# Swapping side chains on a minibinder against protease inhibitor Inh

The target was protease inhibitor Inh from Terriglobia: MKTALTLFAITVLPAAAADISGSWKLDGHLENVQIHRVCTLQQTDHKLSGKCKNATDEVVLAGEVDGNNVVWKYEVTYDGSKLTLTFNGTLESATVKGSIETPGAKGDFTATKQ

The starting design was a 76-residue minibinder: SLSKEEIIEEIYRIARRELRKVLKEGGKDKKSARRFLRSIENALEDKFKEKGYEDEYEKVIMMFETLAILLLNERD

Backbone model:
């Protein structure tokens, strides 16, 4: 137990996840509807988790990272109606850009690290 | 009379017009979303009378329902 603790004062886990982990400003567009949220992401290996919020709501995010390819989803719910948004993007520096897919519409987004 | 493609384009044009009305008017509660979907149905009723457009009509309604839900959840 004590020896393992010493070893992993060390686990420099934060450094390994620095490019995706953090706070991101999400700006998206589907037709004439705009999406603006702040997303706090955590990356562990190829897995993404996190939360995205705006002025009125907070949603849970889950996804995956494969190289520079980033995919995540979150669900919005209103009065029993549910909608899943799927974000497929490419990470380049401090920006992720890509598409938004839903059952009824497609759009585009940019996420910028804060 | 209009071709099938022209009718489909008109259906999408009407749906986008109604969406712009909601964005302009600011009424964004769940009753407004349902009333908005009903207004789409009413605006498209005459165009939908032609059999064979049921699939296209359903796609437009799904698109508009999606956008209405997003509008209600993506407020500042």
């Amino acid at each position: 137990m004590k020896t393992a603790l010493t070893l992993f004062a060390i686990t420099v886990l934060p450094a390994a996840a620095a490019d995706i982990s953090g706070s991101w400003k999400l700006d998206g567009h589907l037709e004439n509807v705009q999406i603006h949220r702040v997303c706090t992401l955590q990356q562990t290996d190829h897995k993404l988790s996190g939360k995205c919020k705006n002025a009125t709501d907070e949603v849970v995010l889950a996804g995956e990272v494969d190289g520079n390819n980033v995919v995540w989803k979150y669900e919005v719910t209103y009065d029993g109606s549910k909608l899943t948004l799927t974000f497929n993007g490419t990470l380049e520096s401090a920006t992720v850009k890509g598409s938004i897919e839903t059952p009824g519409a497609k759009g585009d987004f940019t996420a910028t690290k804060q | 009379s209009l071709s099938k493609e022209e009718i489909i384009e008109e259906i999408y044009r009407i749906a986008r017009r109604e969406l712009r009305k909601v964005l302009k008017e600011g009424g964004k509660d769940k009753k407004s979303a349902r009333r908005f979907l009903r207004s789409i149905e009413n605006a498209l009723e005459d165009k939908f009378k032609e059999k064979g457009y049921e699939d296209e009509y359903e796609k437009v309604i799904m698109m508009f329902e999606t956008l209405a839900i997003l509008l209600l959840n993506e407020r500042d």

Every structure and outcome here is a computed view of the interface, not a lab measurement.

1. Under T66I/E74R, the interface was predicted to become weaker. The binder's Thr66 had hydrogen-bonded to the backbone of target Gly104, and its Glu74 had formed a salt bridge with target Arg37. Isoleucine lacks the hydroxyl and arginine reverses the charge, so either swap could have hurt. The variant could not be placed reliably, and the starting design stayed.

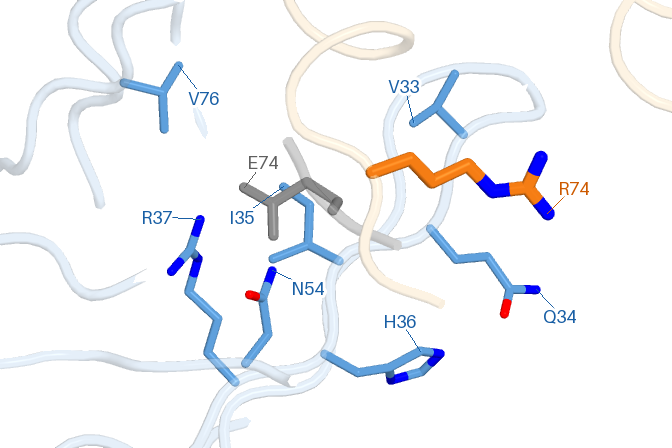
E74R laid onto the earlier design's pose near target Ile35 and Arg37, with the old side chain gray, the new one orange and target residues blue. These views use one predicted model apiece and draw its polar contacts as dashes; a bond that most other predictions lack is treated as absent in the text.

2. R16K/R75P was flagged for a possible gain in predicted affinity, and became the best design so far. Lys16, on the binder's first helix, kept the salt bridge to target Glu31. In the binder's tail, Arg75 had only grazed target Asn54 and Thr56, whereas proline settled against Thr56. A stiffer tail may have helped, though the swaps were not tested separately.

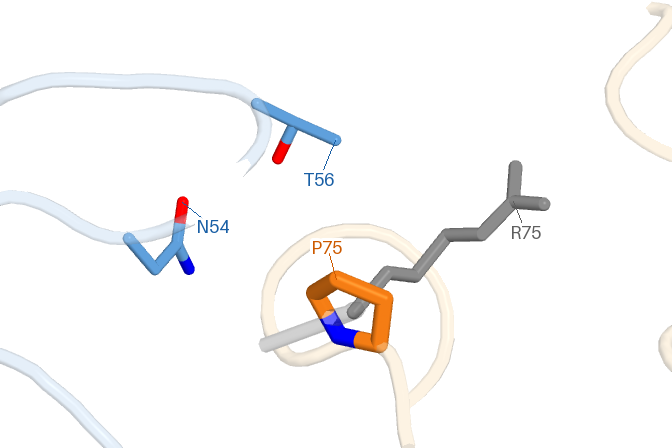
R75P beside target Asn54 and Thr56.

3. This round tried M62W, and modelled binding dropped. Met62, on the binder's third helix, had rested on target Pro103. Tryptophan gave no dependable pose, perhaps because its rings were too bulky beside that loop, and methionine stayed.

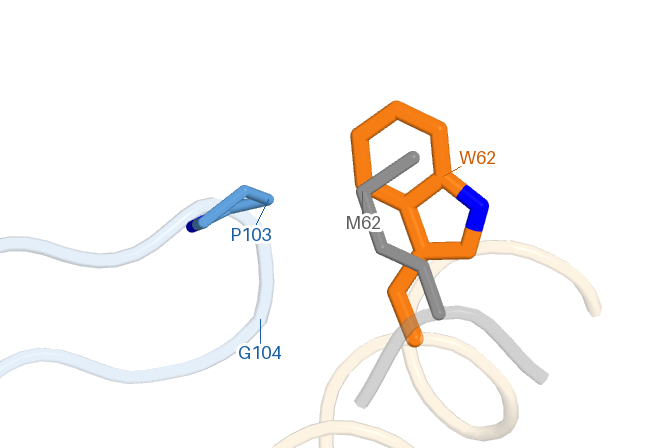
M62W beside target Pro103 and Gly104.

4. Grafting M63R onto the best design so far improved its predicted grip, and the swap was kept. Methionine had leaned on target Gly104, while arginine formed a salt bridge with target Glu31. That glutamate also gained a hydrogen bond from binder Tyr12 and packing from binder Leu67, suggesting that the new positive charge helped organize the residues around it.

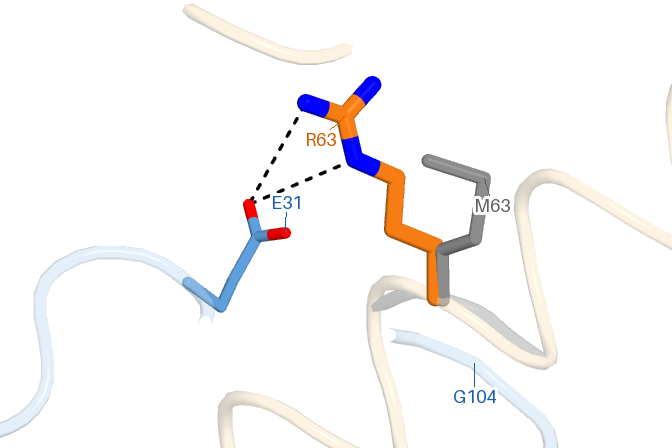
M63R with target Glu31 and Gly104.

5. With E65K/L70V, the computed interface became stronger, and both swaps were carried forward. Binder position 65 had no lasting target contact before or after. At position 70, valine kept leucine's contacts with target Leu30 and Val33 but traded Leu83 and Leu85 for Ile35. Binder Leu67 also reached target Leu30, and binder Glu74 bonded to the backbone of target His36, while some contacts with target Tyr78 and Asp79 disappeared. The smaller side chain may have reseated the helix, but Lys65 could have contributed too.

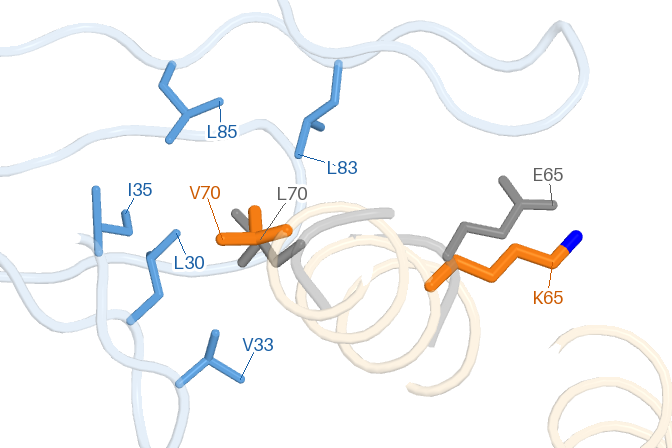
E65K/L70V with target Leu30, Val33, Ile35, Leu83 and Leu85.

6. V70I/N73F drew a flag for a large predicted loss of affinity and was discarded. Isoleucine added contacts with target Leu83 and Leu85, and phenylalanine lay against target Thr77 and Tyr78. However, binder Asn73's hydrogen bond to the Thr77 backbone was gone, and binder Tyr12 and Lys16 both let go of target Glu31. Extra packing apparently did not repay those polar losses.

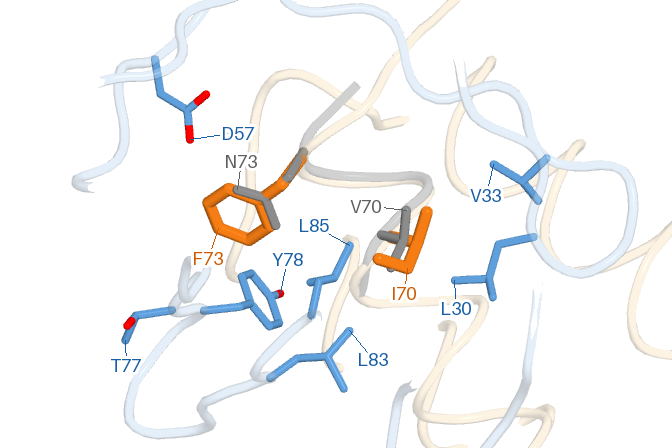
V70I/N73F with target residues including Thr77, Tyr78, Leu83 and Leu85.

7. T66F was tried, and predicted binding fell sharply. Threonine had fitted among target Leu83, Thr102 and Gly104, hydrogen-bonding to the Gly104 backbone. Phenylalanine's side chain cannot make that bond and probably crowded the spot, although there was no trustworthy pose to check. Threonine stayed.

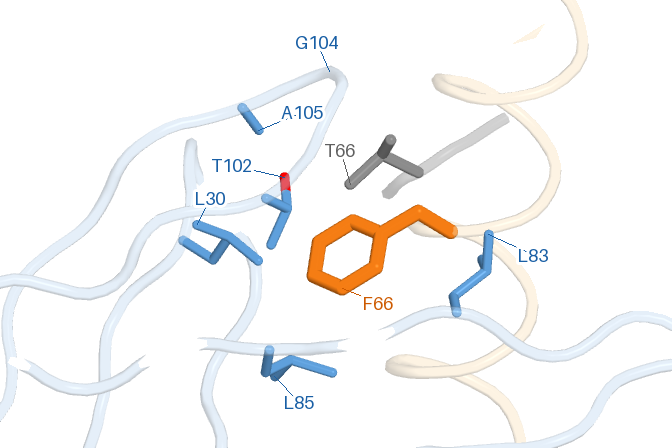
T66F with target residues including Leu83, Thr102 and Gly104.

8. Adding Y12H to the best design so far greatly loosened its modelled grip, so it was dropped. Tyrosine had hydrogen-bonded to target Glu31, while the shorter histidine found no stable partner. The salt bridges from binder Lys16 to Glu31 and from binder Glu74 to target Arg37 also vanished, suggesting that tyrosine supported more than its own contact.

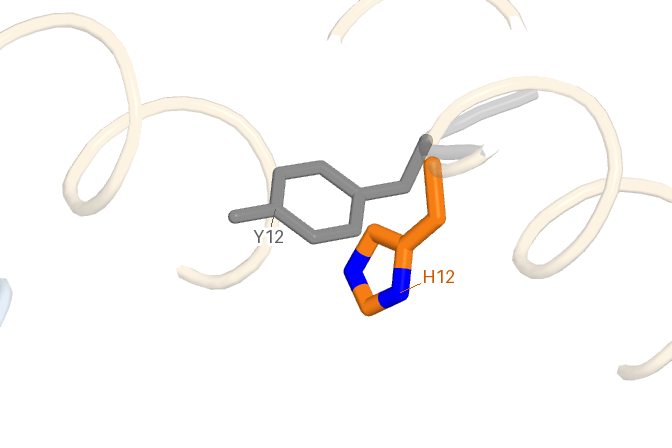
Y12H, with the old binder laid onto the new pose and no target residue close enough to draw.

9. Under M62F/E74L, the interface was expected to become much weaker, and neither swap was kept. Binder Met62 had touched target Pro103, while binder Glu74 had engaged target Ile35, the His36 backbone and Arg37. No convincing pose emerged. Losing the carboxylate and putting a ring at position 62 were both plausible causes.

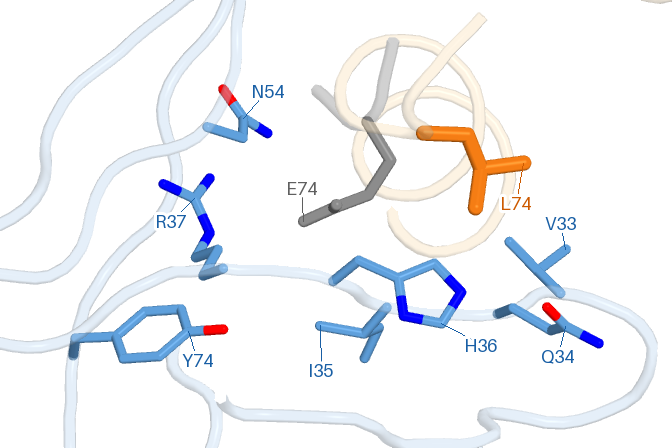
E74L with target residues including Ile35, His36 and Arg37.

10. The flag on R63Y was for a steep loss of computed affinity, so arginine stayed. Tyrosine hydrogen-bonded to target Glu31 and packed against it and Ala105, but arginine's salt bridge was gone, as was binder Tyr12's bond to Glu31. A neutral donor seemed a poor substitute for a positive charge here.

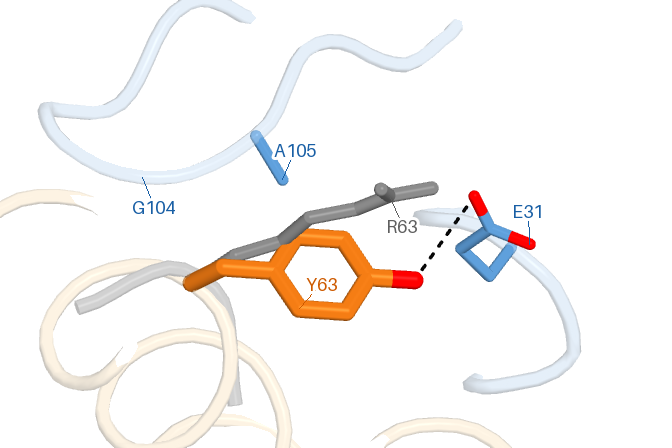
R63Y with target Glu31, Gly104 and Ala105.

11. This round tried Y12L/R63E; modelled binding dropped, and the pair was set aside. Leucine lost tyrosine's hydrogen bond to target Glu31, and glutamate put a negative charge near that same acid. Both changes looked unfavorable, and the contacts did not explain why the penalty was milder than for R63Y alone.

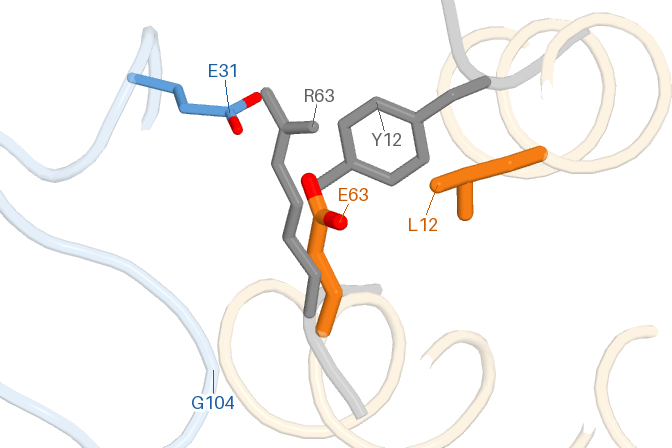
Y12L/R63E with target Glu31 and Gly104.

12. Grafting K16D/L67R onto the best design so far loosened its predicted grip considerably, and both swaps were rejected. Aspartate gave up lysine's salt bridge to target Glu31 and its contact with Asn32. Arginine reached the Glu31 backbone but lost leucine's packing against target Leu30, and binder Tyr12's bond also broke. The charge reversal, the lost hydrophobic contact or both may have been responsible.

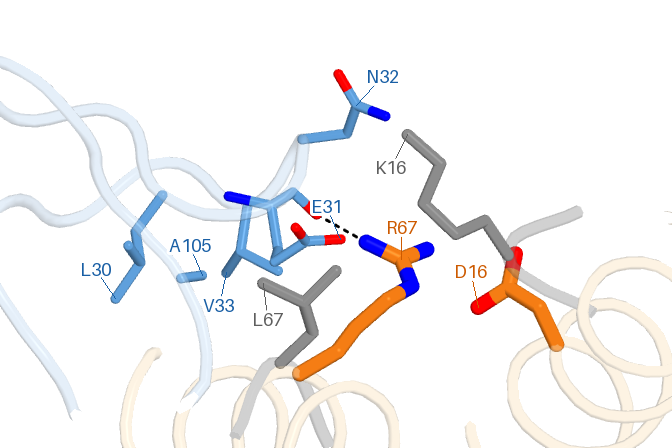
K16D/L67R with target residues including Leu30, Glu31 and Asn32.

13. With V70W, the predicted interface became far weaker, so valine stayed. It had nestled against target Leu30, Val33 and Ile35, whereas the tryptophan variant could not be positioned with confidence. This hydrophobic patch probably lacked room for so large a side chain.

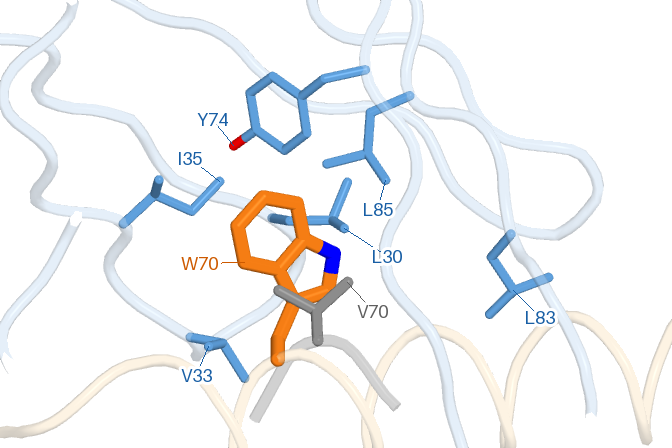
V70W with target residues including Leu30, Val33 and Ile35.

14. M62L/N73T was flagged for a possible gain in modelled affinity, and became the best design so far. Leucine touched target Gly104 as well as Pro103. Threonine kept position 73's backbone hydrogen bonds to target Arg37 and Asn54 and its packing against Val76, but lost the bond to Thr77, which therefore seemed dispensable. Compact side chains may have fitted better, though neither swap could be credited alone.

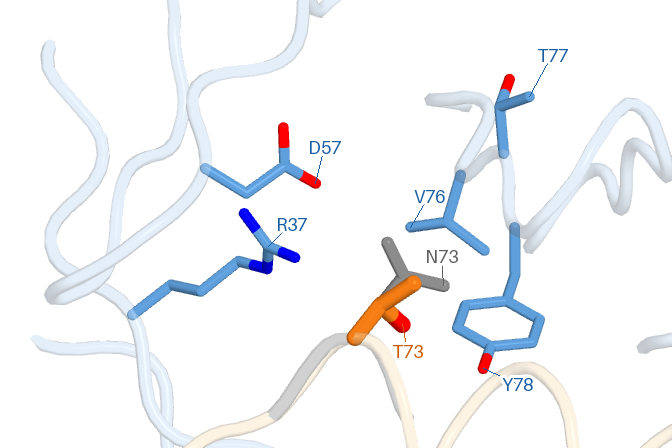
N73T with target residues including Arg37, Val76 and Thr77.

15. Y12T was tried, and computed binding fell steeply, so tyrosine stayed. Threonine made no lasting target contact, and target Glu31 lost both tyrosine's hydrogen bond and its salt bridge with binder Lys16. A hydroxyl was apparently not enough without tyrosine's reach.

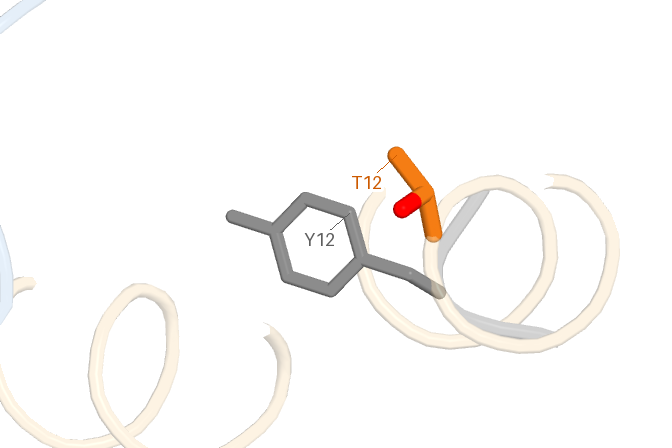
Y12T, with the old binder laid onto the new pose and no target residue near enough to show.

16. Putting L71F into the best design so far loosened its predicted grip, and leucine was retained. Both side chains lay against target Val33, so the contacts did not explain the difference.

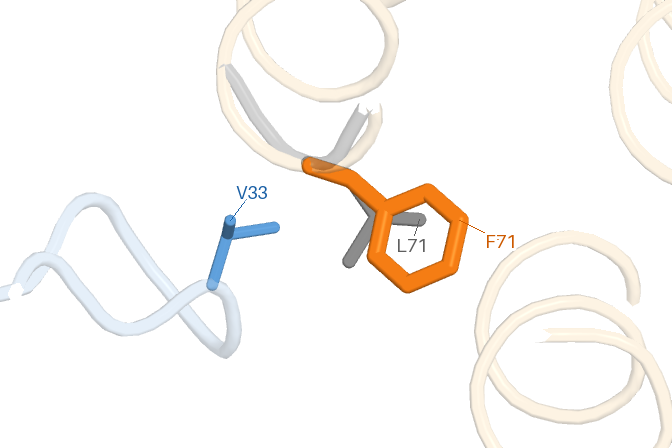
L71F beside target Val33.

17. Under L72G, the interface was predicted to become stronger, and the swap was kept. Leucine had pressed against target Tyr78, which glycine hardly reached. Binder Leu23 and Ile69 now packed against that ring instead, and Ile69 also met target Ser81. Removing a side chain may have let its neighbors settle closer.

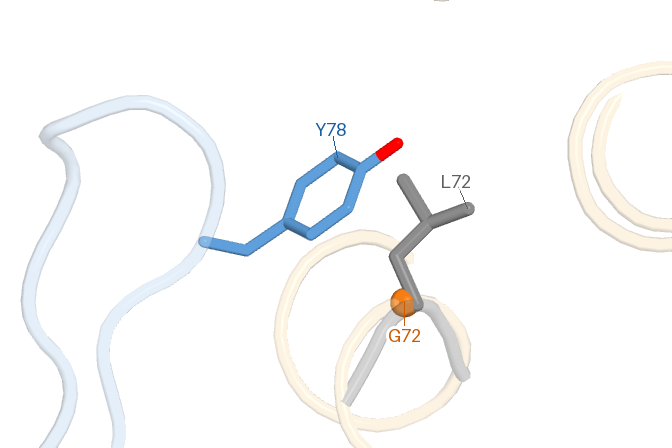
L72G beside target Tyr78.

The best design overall carried R16K/M62L/M63R/E65K/L70V/L72G/N73T/R75P. It had a confidently modelled interface and was predicted to bind far better than the start.

Its sequence was: SLSKEEIIEEIYRIAKRELRKVLKEGGKDKKSARRFLRSIENALEDKFKEKGYEDEYEKVILRFKTLAIVLGTEPD

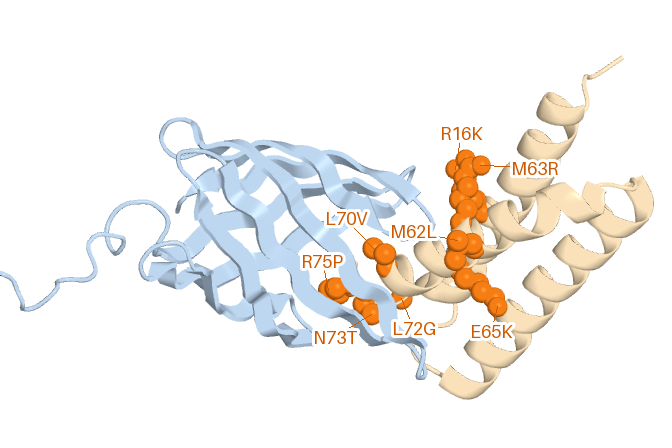
The whole final complex, with the target pale blue, the binder pale orange and side chains that differ from the start as orange spheres.

The predictions favored a binder whose third helix laid modest hydrophobic side chains on the target. Binder Leu67, Val70 and Leu71 covered the patch formed by target Leu30, Val33 and Ile35, while binder Ile69 met target Tyr78, Ser81 and Leu83, with glycine preferred to leucine at nearby position 72. The target's Pro103–Gly104 loop suited binder Leu62 and the small, hydrogen-bonding Thr66.

Around that core, the predictions favored matched polar partners. Target Glu31 was best served by positive charges at binder positions 16 and 63. Tyrosine also beat every replacement tried at binder position 12, although its hydrogen bond was not among the final design's contacts. At the tail, target Arg37 paired with the binder's acidic Glu74 and the backbone of Thr73, with binder Pro75 packed alongside.

The changes to avoid, by these predictions, were acids facing target Glu31, loss of the binder's negative charge at 74, and new aromatic rings along the third helix. Every variant with a ring at 62, 63, 66, 70, 71 or 73 fared worse, though some carried a second swap.